A binder for this site on the McjB C-terminal domain-containing protein from Paenibacillus faces a mixed chemical problem: the surface combines nonpolar side chains, charged groups and strand backbone able to form hydrogen bonds.

Target sequence: MSSKTLLFRSFTKQKPAMRKLIIEAFFYLAYARLMNLRPFAKVAEMLNCVKDESAYDRSPVLDPIRLSVAKAIHMTAKHTPWKSECLVTSIAGMIMLERRKIDSTLYLGVARSNSGEMVAHAWLRSGQLYVAGADGIEKYTVVGVFSKRTSEP

The starting minibinder has 85 residues: GHYYYADNGPRTAAQRRRIAFRERNPDRRPLTEAEARELIKKLTPEERKLLEETHRAFNRDFGTNMSLEEVYELLIDHGQIEERQ

Structure prediction before any mutation:
């Protein structure tokens, strides 16, 4: 059974609100993939990020939204016809949260694999929740921080 | 559940490193591409290897087209290579 067939069946089993988020996630994963073809300085500029961290808040209002975005991206990214790398999923998540007036922080990190090869990873945090790319982040040294602030200080 | 919570105890090592770096470098501004290009010429072999490995990893693993100068600036900003004057 193809991955596109599995995505369609999972989609139809979701509540209407989650179905809308999955459609949105598909769009922003495509958009983020296209953005990644540009120089990264241009990507950061287009996202209007600052080089700082967003707040580590816990919120009974915002946390359910953060989790719904995370779920929608997770469900969608493994079924896209293009590679949805950790950076692509993180950018898509950041944009979806921004549309909902929710701050987030994108991290870029590096580590050494077992063979000694340098490997890179990206992940997204909003409040105290990791929205994308959370697996195994402890082993990475952070070498980039970009936050989306919906309220300027 | 709650499988993606950030750790409250030791706020990520990344956050602590960034705070420390900012405290030691409060007036730092980003390098221009031209400034970065000139400073890259002065790197030790070990620093150049780190820069080149990170640059390849970023573009391979992120699917990006980052310049060497952009990666150099990130490594400086996060204390992985000492900034030269």
């Amino acid at each position: 059974m193809s991955s596109k067939t599995l995505l369609f069946r999972s989609f139809t089993k979701q509540k209407p609100a989650m179905r809308k988020l999955i459609i949105e996630a598909f769009f922003y994963l495509a958009y983020a993939r296209l953005m990644n073809l540009r120089p990264f300085a241009k990507v950061a500029e287009m996202l209007n990020c600052v080089k700082d961290e967003s707040a580590y808040d816990r919120s009974p209002v915002l946390d359910p939204i953060r989790l719904s975005v995370a779920k929608a991206i997770h469900m969608t990214a493994k079924h896209t016809p293009w590679k949805s790398e950790c950076l692509v999923t993180s950018i898509a998540g950041m944009i979806m949260l921004e549309r909902r007036k929710i701050d987030s922080t994108l991290y870029l990190g590096v580590a050494r694999s077992n063979s000694g090869e340098m490997v890179a990873h990206a992940w997204l945090r909003s409040g105290q929740l990791y929205v994308a790319g959370a697996d195994g982040i402890e082993k990475y040294t952070v070498v980039g921080v970009f936050s989306k602030r919906t309220s300027e200080p | 559940g709650h499988y993606y919570y950030a750790d409250n105890g030791p706020r990520t090592a990344a956050q602590r490193r960034r705070i420390a770096f900012r405290e030691r470098n409060p007036d730092r501004r980003p390098l221009t591409e031209a400034e970065a290009r000139e400073l890259i010429k002065k790197l030790t072999p070990e620093e150049r290897k780190l820069l080149e490995e990170t640059h390849r990893a970023f573009n391979r693993d992120f699917g990006t087209n980052m310049s060497l100068e952009e990666v150099y600036e990130l490594l400086i900003d996060h204390g992985q290579i000492e900034e030269r004057q």

All structures and outcomes are computed rather than measured, with each effect judged by comparing how the modelled interfaces score. Each design edits the reference, the best binder so far, and its edits carry forward only if it becomes the new reference.

## Design 1: Y4F, E53I

Binder Tyr4 rests on target Tyr130 and Ala134, while binder Glu53 forms a salt bridge with target Arg112. The design is inferior by the score. Phe4 preserves its contacts, but Ile53 retains only target Met118, so leaving Arg112 without a polar partner is the likelier cost.

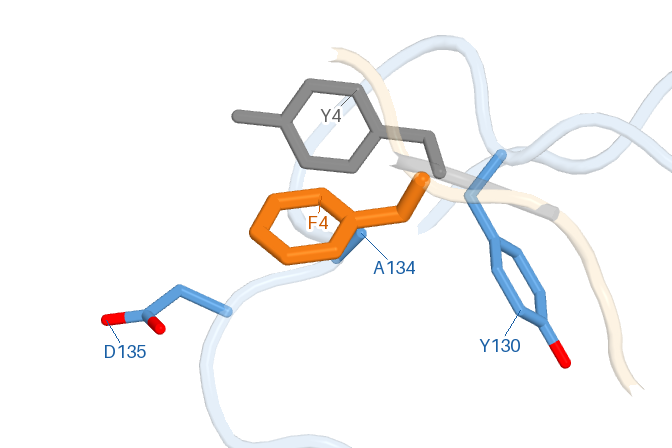
Y4F beside target Tyr130, Ala134 and Asp135, with the old side chain gray, the new one orange and target residues blue. Each close-up shows one of several predicted models, with close polar atoms joined by dashes; the text counts only contacts that most of the models share.

## Design 2: Y5R, R18G

Binder loop residue Tyr5 lies against target Arg58, Gln128 and Leu129; Arg18, in helix 1, contacts target Lys51 and Val145. These edits are expected to enhance affinity, and the design becomes the reference. Arg5 takes over the backbone bond to target Tyr130 from Tyr4 and pairs with target Glu138, while Gly18 makes little contact. The rearrangement as a whole may help, but neither edit is isolated.

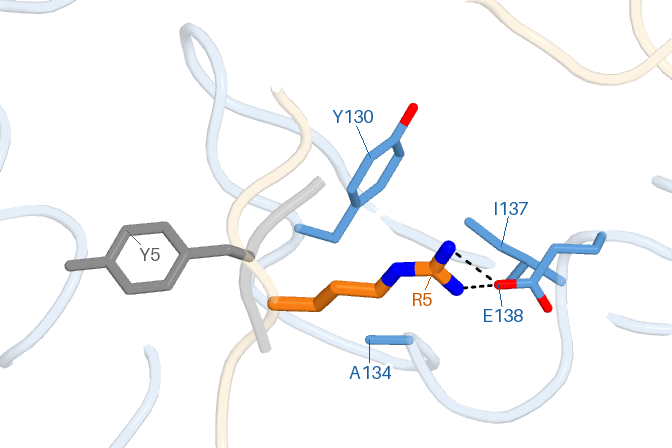
Y5R near target Tyr130, Ala134 and Glu138, with the old binder overlaid on the new pose.

## Design 3: E53Q, A57T, F58H

In binder helix 3, Glu53 pairs with target Arg112, Ala57 meets target Met118 and Val119, and Phe58 sits among target Leu108, Val110, Ala120 and Val143. By the score, the result is far inferior. No reliable binding pose emerges, so the new contacts are unknown. Placing polar histidine in that nonpolar patch is a plausible cause.

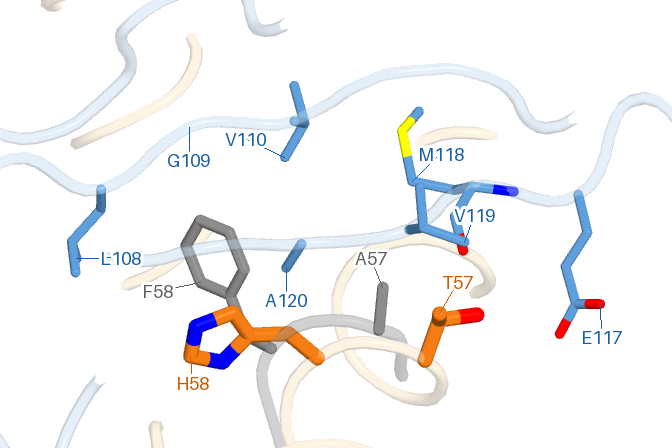
F58H and A57T overlaid on the earlier pose, near target Leu108, Val110, Met118 and Ala120.

## Design 4: L50I, R60K, D61M

Binder Leu50 grazes target Arg112 and Met118, while binder Arg60 and Asp61 hydrogen-bond to the backbone of target Met118 and Ala120, respectively. Reduced affinity is expected. Lys60 preserves a salt bridge to target Glu117, but both hydrogen bonds vanish and Ile50 has no stable contact. Unsatisfied target backbone groups may explain the loss.

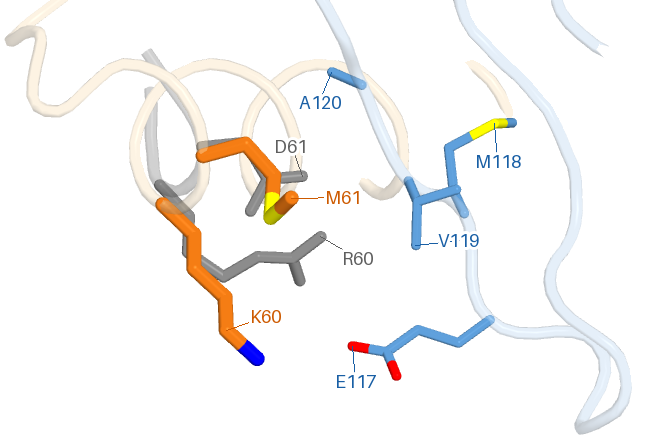
D61M and R60K beside target Glu117, Met118, Val119 and Ala120.

## Design 5: N65T, H78N

Binder Asn65 brushes target Asn36 and Pro39; His78, in helix 4, covers target Val142 through Gly144. This pair is inferior to the reference by the score. Thr65 gains a backbone bond to target Phe40, and Asn78 keeps histidine's hydrogen bond to target Val143 while covering less surface. These mixed changes leave the cause unclear.

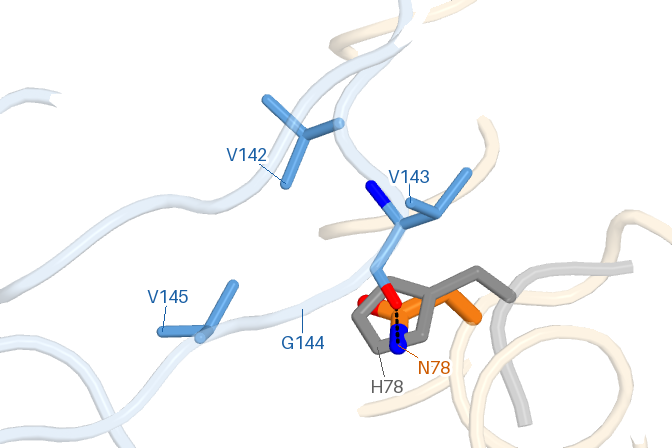
H78N beside target Val142, Val143, Gly144 and Val145.

## Design 6: G18R, L50F

Binder Gly18 scarcely reaches target Val142, and binder Leu50 only skims target Arg112 and Met118. The score is essentially unchanged, so the reference stays. Arg18 recovers target Lys51 and Val145, and Phe50 meets target Met118. Contacts lost by binder Gln15 and Arg22 may offset these gains.

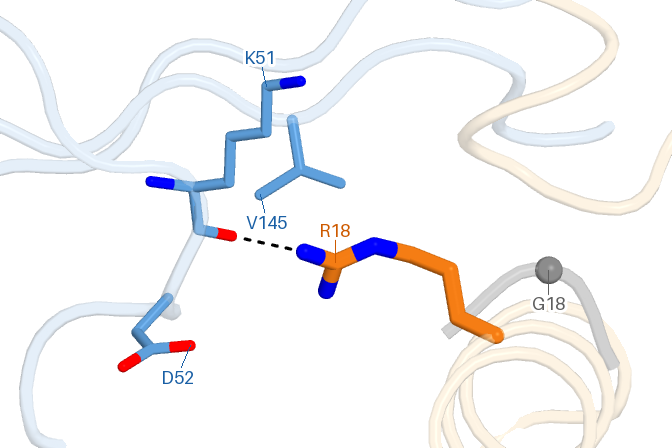
G18R near target Lys51, Asp52 and Val145, with the old binder overlaid on the new pose.

## Design 7: R5V, E53Q, L74M

Binder Arg5 and Glu53 form salt bridges with target Glu138 and Arg112, while binder Leu74 lies loosely by target Leu108 and Phe146. The design scores about level with the reference and is not kept. Val5 loses regular contact, Gln53 hydrogen-bonds to target Arg112, and Met74 reaches target Phe40 and Leu108. Either the salt bridges contribute little, or the new packing compensates.

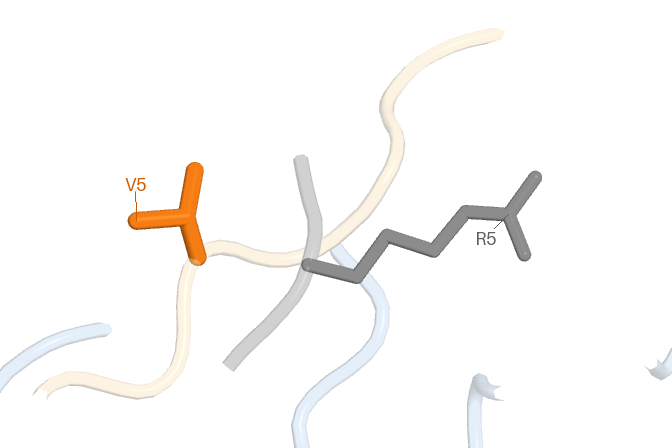
R5V, with the old binder overlaid on the new pose and no target residue near enough to draw.

## Design 8: N8P, A14S, H78N

Binder Asn8 lightly contacts target Arg58 and Gln128, Ala14 rests on target Thr141, and His78 covers target Val142 through Gly144. Superior by the score, this design becomes the reference. Pro8 settles against target Tyr56, Gln128 and Tyr130, and Ser14 adds a hydrogen bond to the backbone of target Val142. Asn78 still bonds to target Val143. Since H78N also appears in inferior design 5, the other edits are likelier sources of the gain.

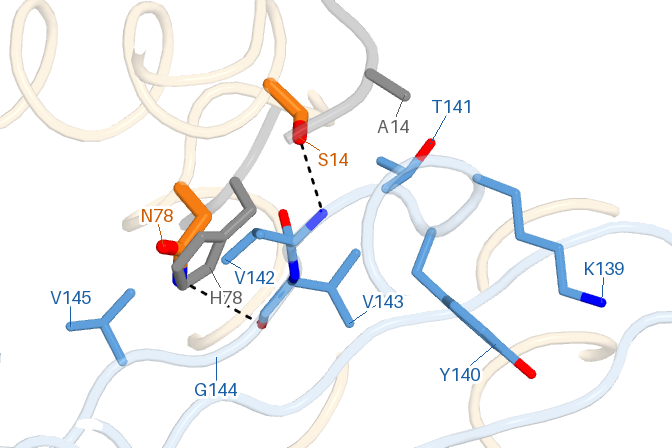
H78N and A14S along target Thr141, Val142, Val143 and Gly144.

## Design 9: R22V, L50I

Binder Arg22 has marginal contact with target Lys51 and Val145, as binder Leu50 does with target Met118. The edits are expected to reduce affinity. Val22 sits closer against the same partners and Ile50 grazes target Arg112, but binder Pro8 leaves target Tyr56 and Gln128. That loop shift may outweigh the local gain.

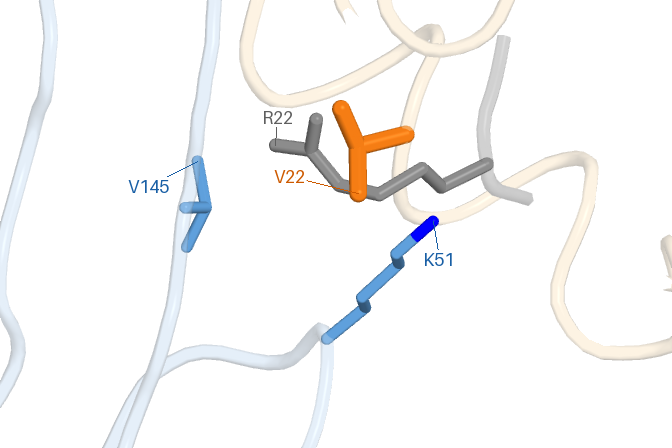
R22V near target Lys51 and Val145, with the old binder overlaid on the new pose.

## Design 10: R22M, F62W

Binder Arg22 skims target Lys51 and Val145, while binder Phe62 occupies a pocket lined by target Cys86, Leu87, Leu108 and Ala120 through Ala122. A large reduction in affinity is expected. Met22 spreads over target Val142 through Val145. Trp62 bonds to the backbone of target His121 but loses Cys86 and Ala122, suggesting that indole is too bulky to seat well, though R22M may contribute.

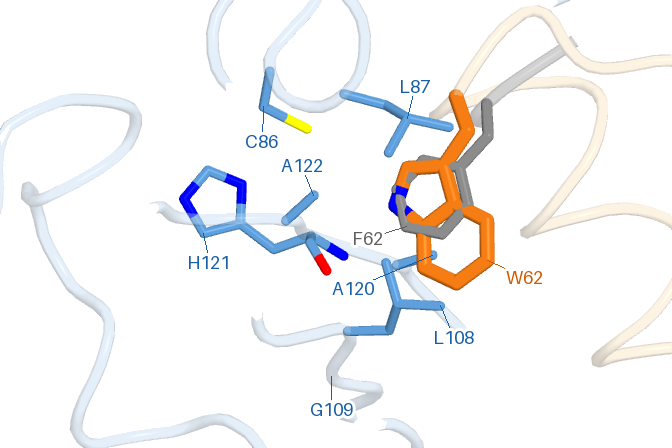
F62W among target Cys86, Leu87, Leu108, His121 and Ala122.

## Design 11: R5F, T54S

Binder Arg5 engages target Tyr130, Ala134 and Glu138; binder Thr54 just reaches target Val110, Met118 and Val143. The score marks this design as inferior. Phe5 moves to target Arg58 and Leu129, Ser54 loses target Val143, and binder Asp7 loses its backbone bond to target Gln128. As design 7 tolerates valine at position 5, a displaced loop seems a likelier cause than lost charge alone.

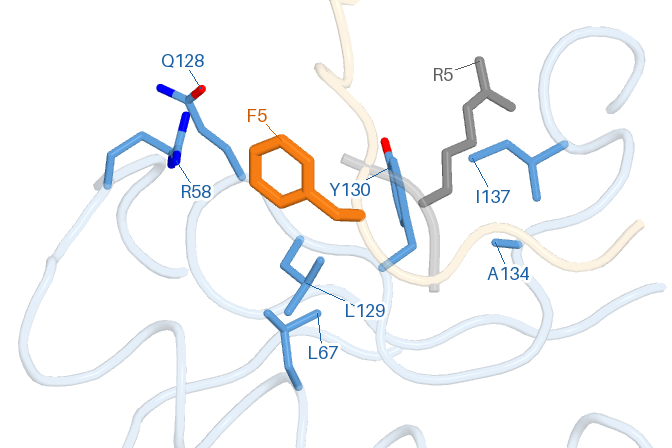
R5F with target Arg58, Gln128, Leu129 and Tyr130.

## Design 12: S14V, E70M

Binder Ser14 and Glu70 hydrogen-bond to the backbone of target Val142 and Ala41, respectively. Affinity is expected to fall. Val14 still touches target Thr141 and Met70 lies on target Phe40 and Ala41, but both bonds disappear, along with binder Pro8's packing. Nonpolar contact apparently fails to repay these losses.

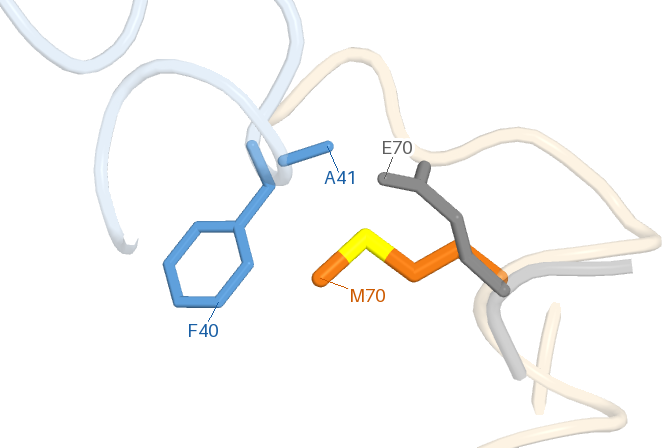
E70M beside target Phe40 and Ala41.

## Design 13: R22M, A57V, L74M

Binder Arg22 brushes target Lys51 and Val145, Ala57 meets target Met118 and Val119, and Leu74 rests on target Phe146. The combination is inferior by the score. Each new side chain adds packing, with Val57 reaching target Ala120 and Met74 reaching target Leu108 and Val143. However, binder Ser14 loses its bond to target Val142, so the edits may nudge the binder out of position.

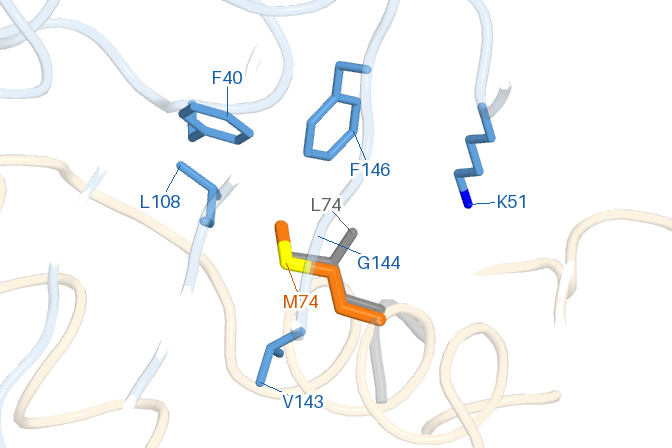
L74M near target Phe40, Leu108, Val143 and Phe146.

## Design 14: P8K, Q80Y

Binder Pro8 lies against target Tyr56, Gln128 and Tyr130, and binder Gln80 against target Thr141. These replacements are expected to reduce affinity. Tyr80 adds target Val110 and Val143, but Lys8 finds no lasting partner, and binder Arg5 and Asp7 lose their backbone bonds to the target. Proline's rigidity may help hold this loop in place.

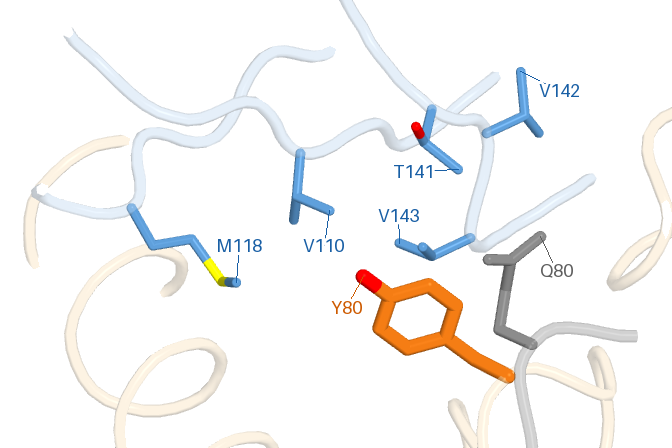
Q80Y near target Val110, Thr141 and Val143.

## Design 15: S14E, F62L, N78E

Binder Ser14 and Asn78 bond to the backbone of target Val142 and Val143, while binder Phe62 fills the pocket beside target Leu87. This design scores as inferior. Leu62 stays in the pocket with less contact, and both glutamates lose the backbone bonds. Glutamate's inability to donate a side-chain hydrogen bond may be responsible.

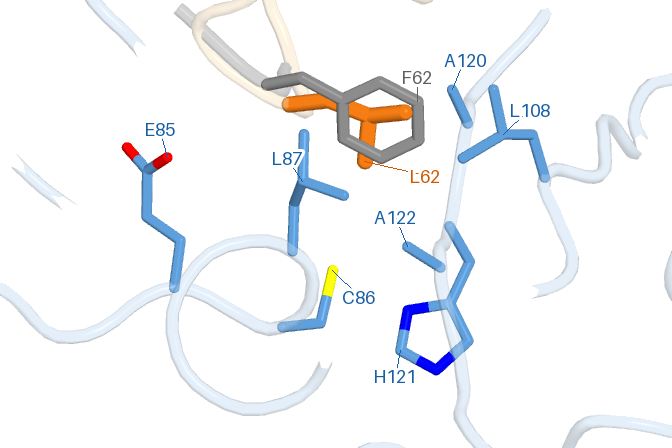
F62L among target Cys86, Leu87, Leu108 and Ala120.

## Design 16: F62L, N65G

Binder Phe62 occupies that same pocket, and binder Asn65 skirts target Arg38, Pro39 and Phe40. Enhanced affinity is expected, and both edits are kept. Leu62 contacts target Leu87 and Ala120 through Ala122, Gly65 grazes target Pro39, and distant binder Tyr3 gains backbone bonds to target Gly133 and Ala134. A smaller pocket residue and a more flexible loop may let the binder settle better. The result also points to the glutamates as design 15's problem.

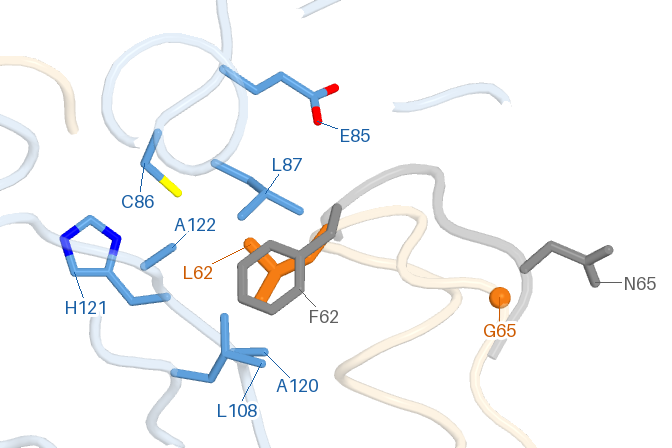
F62L and N65G, with target Leu87, Ala120, His121 and Ala122.

## The final design and what the predictions favor

Design 16 is the overall best, far superior to the start by the score. It carries Y5R, N8P, A14S, R18G, F62L, N65G and H78N.

Final sequence: GHYYRADPGPRTASQRRGIAFRERNPDRRPLTEAEARELIKKLTPEERKLLEETHRAFNRDLGTGMSLEEVYELLIDNGQIEERQ

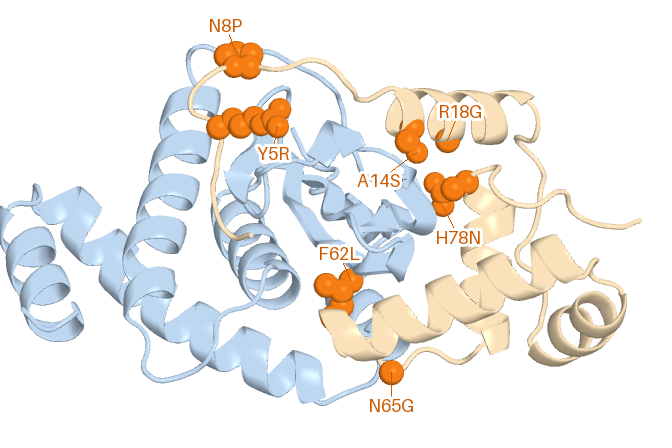
The final complex, with the target pale blue, the binder pale orange and side chains that differ from the start as orange spheres.

The predictions favor nonpolar anchors on binder helix 3: Phe58 against target Leu108, Val110 and Val143, and leucine or phenylalanine at 62 beside target Leu87, with leucine best when paired with Gly65. Around these, they favor side chains that hydrogen-bond to target backbone, as binder Ser14, Arg60, Asp61 and Asn78 do, and a polar residue at 53 facing target Arg112. The binder's N-terminal loop fares best with Pro8 and with its backbone paired to target Tyr130.

Because the edits come in groups, the cautions are inferences. The predictions disfavor histidine at binder position 58, tryptophan at 62, valine or glutamate at 14, and extra nonpolar packing gained at the expense of hydrogen bonds to the target's backbone.